A minibinder for a Pseudomonas DUF6916 protein

The starting design is a 75-residue, four-helix minibinder that lies across the strands and neighbouring loops of its target, a DUF6916 domain-containing protein from Pseudomonas. Every structure and outcome here is computed, with nothing measured in a lab.

Target: MLDQITGEHFRQLLGTSRPLYLSDGSEIPVVIVSVVDKPNARMSATGRMPFGVELSSPAQTTFIDGPCAIELPELGRIEGIVVSRTPELGRDASHTYFDITVN

Starting design: SEVRKILAKLLELRKQGKMLDMVKIMAKISESQFEDIIANKDKYIASFPKEDQLRMNSVITKVIFYPLEGDPFVN

Here is the predicted structure of the unmutated complex.
């Protein structure tokens, strides 16, 4: 299932809020902020287009890094998506930020 | 090996949320170390405990993105 996800599955959800299911059984709301293809990181002409996803959340959370689950169009619930907290970098200090990198 | 030690350090920093420290380490990966990581990605991942292997795959993906696409924490 993880080898079937694409940037388009996330692009269909841009700007919408949805639950991110954390490894401890809890969930936080996330918004998909950006989806960026990484063509220069493509290791095979027949391989998946690598991409990055940026997430934001208004939730106060101590989550740092780990495998999560999210509902995606067509594919349903996808588990084992590693999500990692990123520095806020002058954005909105009341929000937390995360990324997903897929090759 | 030196590459595995670098990857283990990156994994530790990732678990601690110290992403800027990870960038400092990724910036110092030599071209030969980068080529070794690409060629032996699955072998390096398998050398870590099973509970860490998904996280390690994500770490190596960031290492691959960094020199090819710029800073892995910006679009």
């Amino acid at each position: 299932m993880l080898d079937q996800i694409t940037g388009e599955h996330f692009r269909q959800l841009l700007g919408t809020s949805r639950p991110l299911y954390l490894s401890d059984g809890s969930e936080i709301p996330v918004v998909i902020v950006s989806v960026v293809d990484k063509p220069n990181a493509r290791m095979s002409a027949t391989g998946r287009m690598p991409f990055g996803v940026e997430l934001s959340s208004p939730a106060q959370t101590t989550f740092i890094d780990g495998p999560c689950a999210i509902e995606l169009p067509e594919l349903g619930r996808i588990e084992g998506i590693v999500v990692s907290r990123t520095p806020e970098l002058g954005r909105d200090a009341s929000h937390t930020y995360f990324d997903i990198t897929v090759n | 090996s030196e590459v595995r030690k670098i990857l283990a350090k990156l994994l530790e920093l990732r678990k601690q949320g110290k992403m800027l420290d990870m960038v400092k380490i990724m910036a110092k990966i030599s071209e030969s170390q980068f080529e070794d990581i690409i060629a032996n990605k699955d072998k390096y991942i398998a050398s870590f405990p099973k509970e860490d292997q998904l996280r390690m795959n994500s770490v190596i993906t960031k290492v691959i993105f960094y020199p090819l696409e710029g800073d892995p924490f910006v679009n």

The binder's fourth helix makes most of the contacts, running from target D65 and G80, past T101, to a short helix at N40 and A41. Its first two helices and tail meet the target around S84 to P87. Each design below makes swaps in the parent, the best binder so far, and is compared with it.

With L54D, F65I and P72D, would the binder hold the target more firmly?

Prediction: No, far less firmly. In the parent, L54 rests on target G80, F65 nestles among target K38, A41, P50, F51 and T101, and P72 has no steady partner. The variant cannot be placed reliably, so lost hydrophobic packing is only an inference.

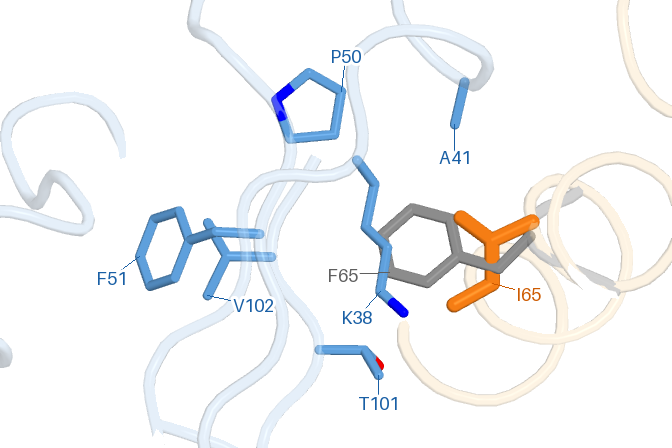
F65I beside target P50, F51 and T101, with the old side chain gray, the new one orange and target residues blue. The close-ups each come from a single predicted structure, whose polar contacts are dashed; the discussion ignores those that don't recur across predictions.

Would R14L, L54Q and R55H count as affinity maturation?

Prediction: No, they sharply erode affinity. Both parent arginines form salt bridges with target D65, which leucine and a mostly uncharged histidine are unlikely to replace. Glutamine also puts a polar group by target G80.

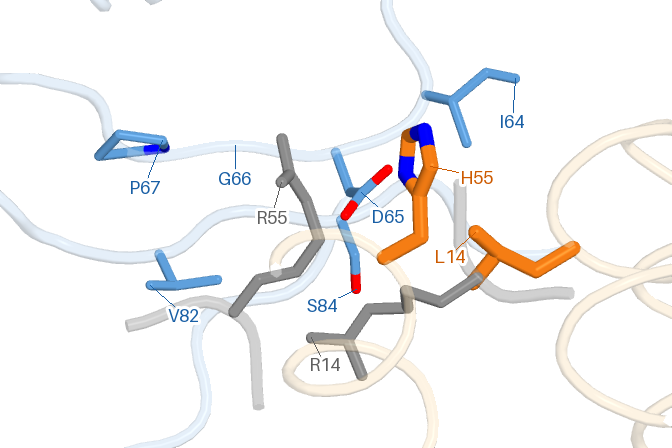
R14L and R55H near target D65 and S84.

Would the R14D, R55N, F73W variant bind more weakly than the parent, or more strongly?

Prediction: Much more weakly, most likely. Target D65 again loses both positive partners, and the new aspartate may repel it. Without a dependable pose, tryptophan's fit against target T86 is unknown.

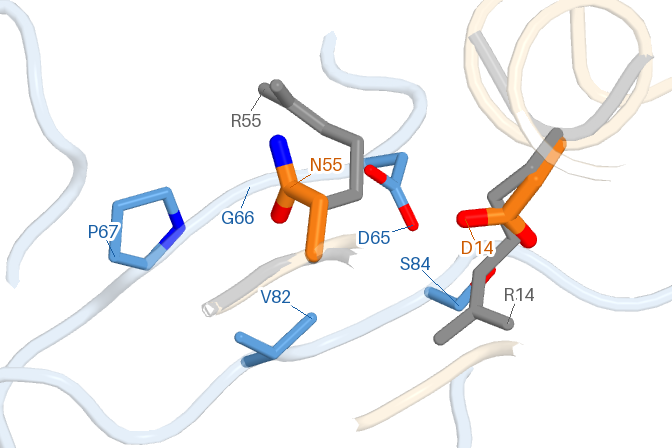
R55N and R14D near target D65 and S84.

Is the effect of R55G, N57L and E69Y enhancing, neutral or detrimental?

Prediction: Strongly detrimental. Glycine removes a salt bridge to target D65 and may loosen the fourth helix. Tyrosine takes away a negative charge beside target K38, while the parent's N57 only grazes target N103.

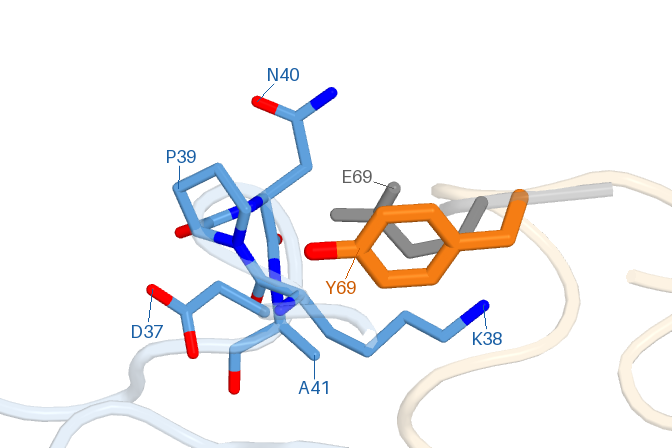
E69Y near target K38 and N40.

Is the R14Q, I38K, V74F variant worse at binding than the parent?

Prediction: No, it is far better, and it becomes the parent. Q14 gives up a salt bridge but hydrogen-bonds to both target D65 and S84, as suits an amide that can donate and accept. F74 reaches target L89, where valine had no steady contact, and binder K38 lies against target M43 as isoleucine did. Elsewhere, N75 gains a hydrogen bond to target K38, and R55 loses its packing against target D65 but keeps the salt bridge. No single swap can take the credit.

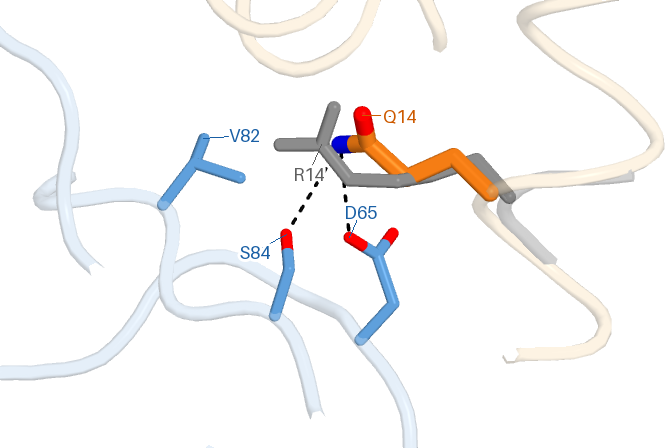
R14Q near target D65, V82 and S84.

Given R55Y, I64F and F65E, would the binder grip more tightly?

Prediction: No, much less tightly. Glutamate puts a charge in F65's largely nonpolar niche, which is probably costly, and tyrosine cannot keep the salt bridge to target D65. Binder I64 only brushes target A41, M43 and N103 in the parent.

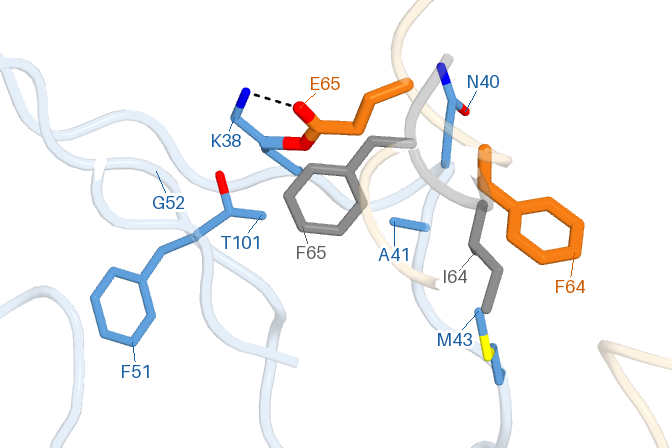
F65E and I64F near target A41, M43 and F51.

Do M19K, I25V and E31D mature affinity?

Prediction: No, affinity falls steeply. Of the three, only M19 steadily touches the target, at S84 and P87. Lysine may suit that proline ring poorly, though the other swaps could disturb the binder's own fold.

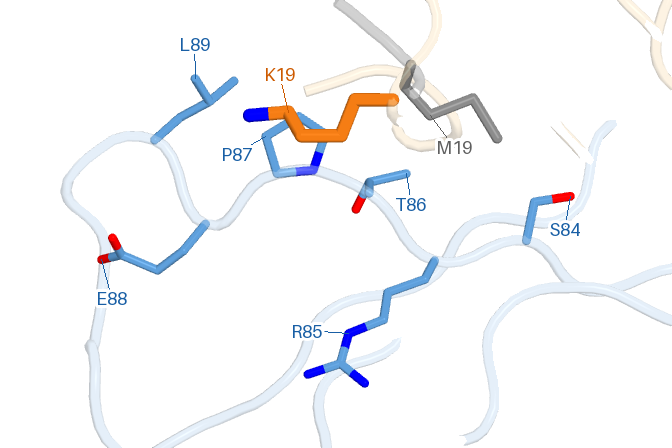
M19K near target S84 and P87.

Is binding weaker or stronger with K62G, F65L and E69Q?

Prediction: Most likely far weaker. Glycine drops the side chain resting on target T101, and leucine offers less surface than F65's ring. Glutamine neutralizes E69, which in this parent lies against target K38 and hydrogen-bonds to the backbone of target N40 and A41.

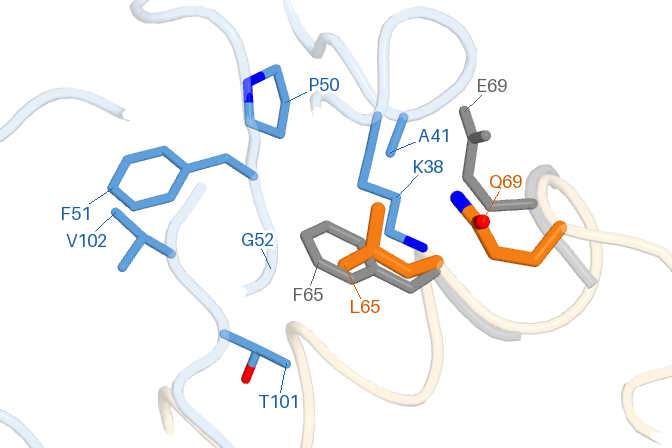
F65L and E69Q near target K38, A41 and F51.

How would Q14K, K15M and F65Y be classed: enhancing, neutral or detrimental?

Prediction: Detrimental, by a wide margin. Lysine may not reproduce Q14's hydrogen bonds to target D65 and S84, and tyrosine's hydroxyl may fit badly in the niche by target P50. K15 only skims target I64 and D65.

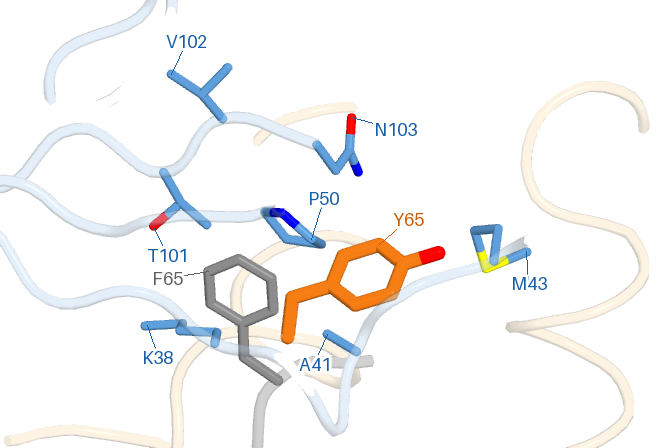
F65Y near target A41, P50 and T101.

Does the K62R, F73Y, N75Y variant bind worse than the parent?

Prediction: No, it binds better, and all three swaps carry forward. Where the parent's K62 only leans on target T101, R62 adds a salt bridge to target D99 and a hydrogen bond to target S84. Arginine's broad charged tip suits bridging such partners. Y73 extends its contact from target T86 to P87 and L89. However, Y75 loses asparagine's contacts with target V36 and K38, and binder K38 eases off target M43.

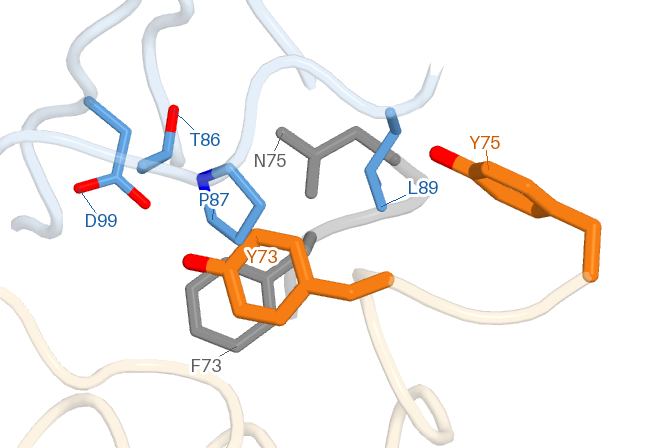
F73Y and N75Y with target T86, P87 and L89.

Would K24E, Y73F and Y75N give a firmer hold?

Prediction: No, about as firm as before, so the parent stays. F73 touches only target T86, and positions 24 and 75 have no steady partner before or after. Since undoing both tyrosines costs little, K62R probably explains the previous gain, unless K24E masks a loss.

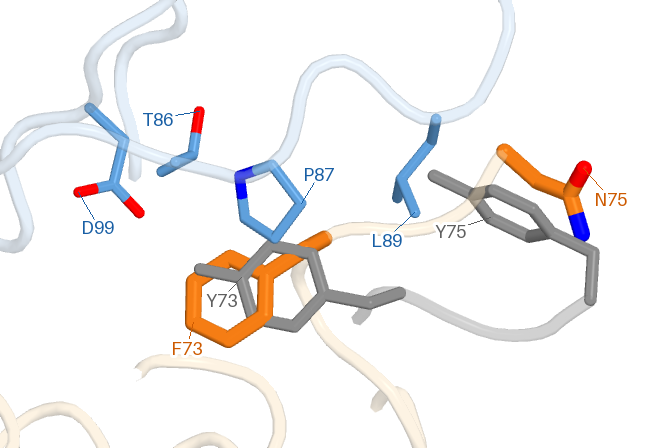
Y73F and Y75N with target T86, P87 and L89.

Are Q14E, R62Y and L68Q an affinity-maturing set?

Prediction: No, they erode affinity badly. Glutamate would face the like charge of target D65, and tyrosine cannot form R62's salt bridge with target D99. Glutamine also replaces a leucine that sits against target N40 and A41.

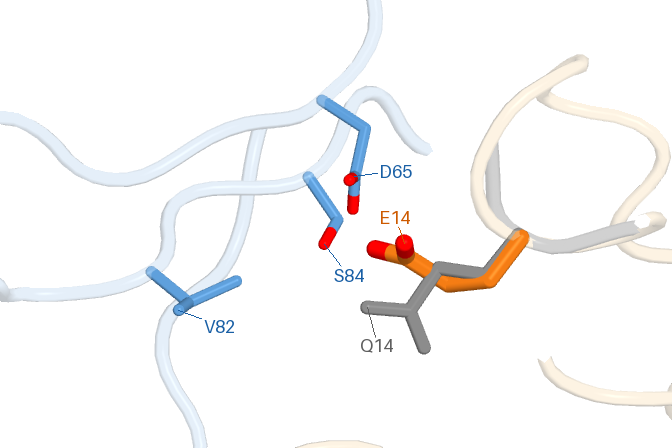
Q14E near target D65 and S84.

Would K38R, R62E and E69Q weaken binding or strengthen it?

Prediction: Weaken it greatly, most likely. Reversing the charge beside target D99 is the likeliest cause. Binder K38 hardly meets target M43, but neutralizing E69 beside target K38 may contribute.

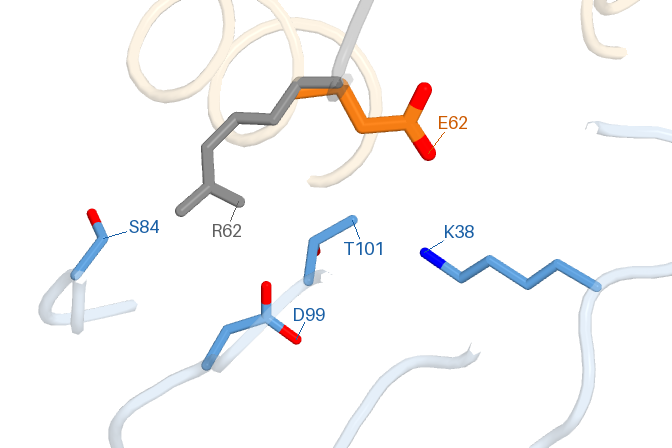
R62E near target S84, D99 and T101.

Are M19S, N57L and T61Q together enhancing, neutral or detrimental?

Prediction: Highly detrimental. T61 fits against target T101 and hydrogen-bonds to target N103, a spacing that the longer glutamine may miss. Serine probably cannot cover target P87 as methionine does, while N57 has little contact to lose.

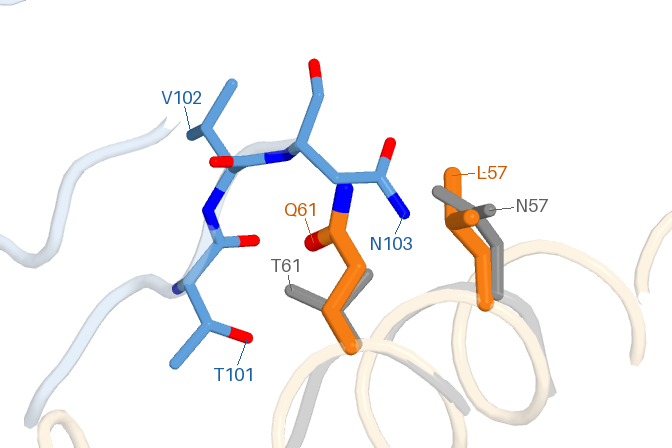
T61Q and N57L near target T101 and N103.

Is a design with Q14E, M19G and L54V a poorer binder than the parent?

Prediction: Yes, far poorer. An acid again faces target D65, while the side chains covering target P87 and G80 are removed or shortened. No trustworthy pose emerges to show which matters most.

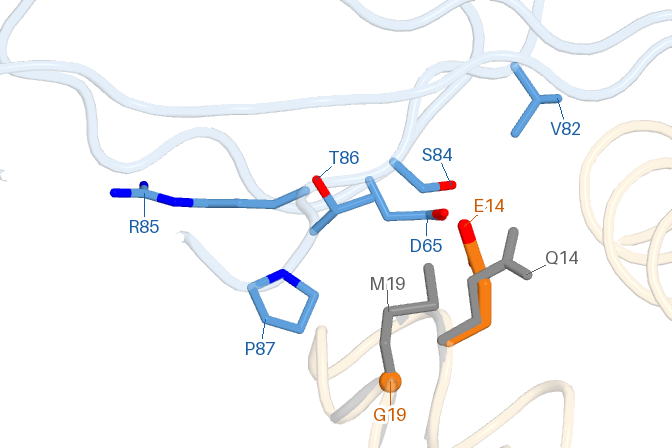
Q14E and M19G near target D65, S84 and P87.

With Q14Y, L20H and K41H, would the binder hold on more firmly?

Prediction: No, far less firmly. Rings replace three flexible side chains, which may disrupt Q14's hydrogen bonds to target D65 and S84, L20's contact with target P87, and K41's hydrogen bond to target N103.

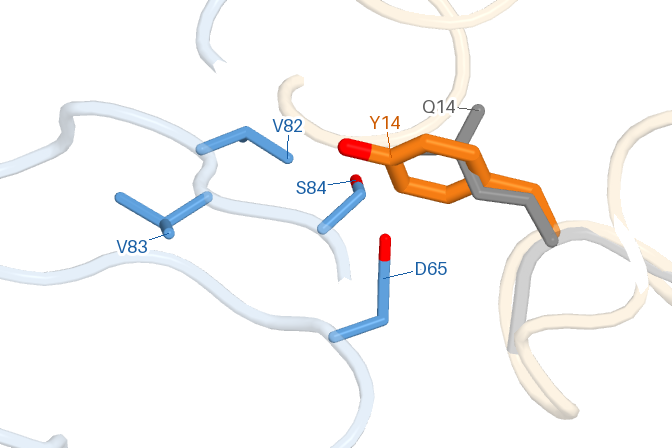
Q14Y near target D65, V82 and S84.

Would L54T, R62K and E69L mature the binder's affinity?

Prediction: No, they erode it severely. K62 keeps the hydrogen bond to target S84 but loses target D99 and T101. T54 only grazes target G80 and V82, and L69 scarcely reaches target K38. New packing of K41 against target M43 and R55 against target D65 does not compensate. The drop exceeds the earlier gain that came with arginine, so the other two swaps probably share the blame.

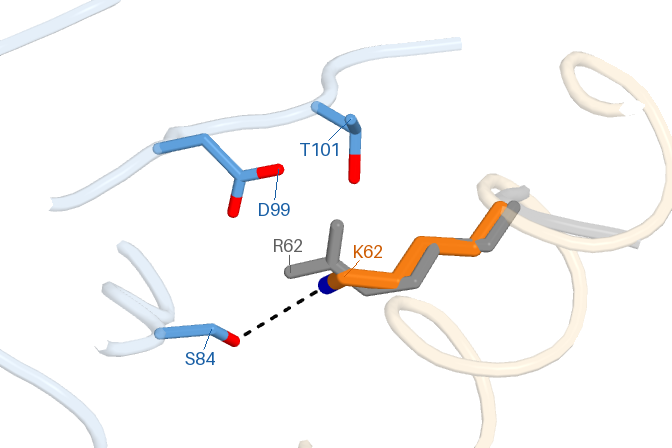
R62K near target S84, D99 and T101.

Does the R55Y, T61Y, R62S variant bind more weakly or more strongly?

Prediction: Far more weakly, in all likelihood. The arginines paired with target D65 and D99 are both gone, and tyrosine may be too bulky for T61's place against target T101 and N103.

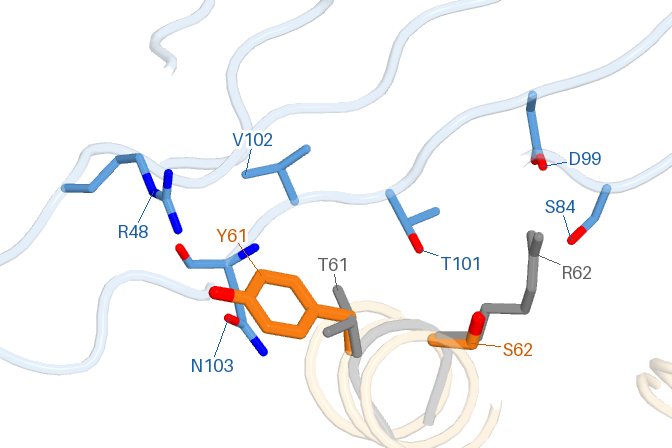
T61Y and R62S near target D99, T101 and N103.

Is the combination of K15R, R55D and F65R enhancing, neutral or detrimental?

Prediction: Severely detrimental. Aspartate would turn attraction to target D65 into repulsion, and arginine brings charge into the niche by target P50 and F51. K15R is a mild change at the rim and seems less likely to matter.

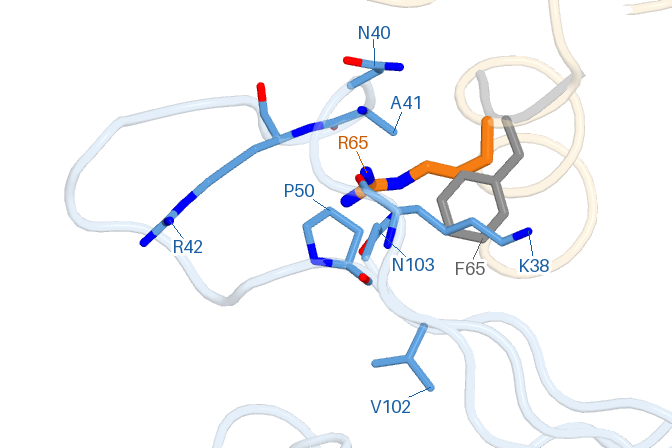
F65R near target K38, A41 and P50.

The best design overall carries R14Q, I38K, K62R, F73Y, V74F and N75Y. It is predicted to bind far better than the start, with a confidently modelled interface.

Final design: SEVRKILAKLLELQKQGKMLDMVKIMAKISESQFEDIKANKDKYIASFPKEDQLRMNSVITRVIFYPLEGDPYFY

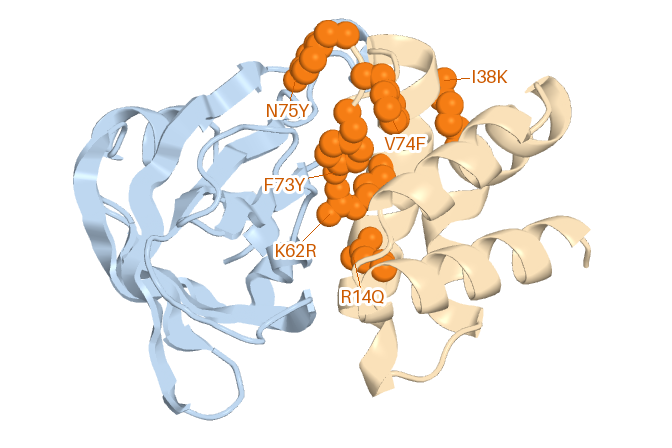
The final complex, with the target pale blue, the binder pale orange and side chains that differ from the start as orange spheres.

What does this target want from a binder? Because swaps come in groups and most losing designs cannot be placed reliably, the answer is an inference. The predictions favor arginines at binder positions 55 and 62 to pair with target D65 and D99, and glutamine at 14 to link target D65 and S84. They favor phenylalanine at 65 in the niche by target P50 and F51, a compact threonine at 61 by target N103, and glutamate at 69 by target K38. Nonpolar side chains suit 19 and 20 over target P87, and 54 over target G80. The tail looks more forgiving, with phenylalanine or tyrosine at 73 and asparagine or tyrosine at 75. The predictions disfavor acids facing target D65 or D99, any tested replacement of binder R55 or F65, and smaller or more polar side chains at the nonpolar contacts.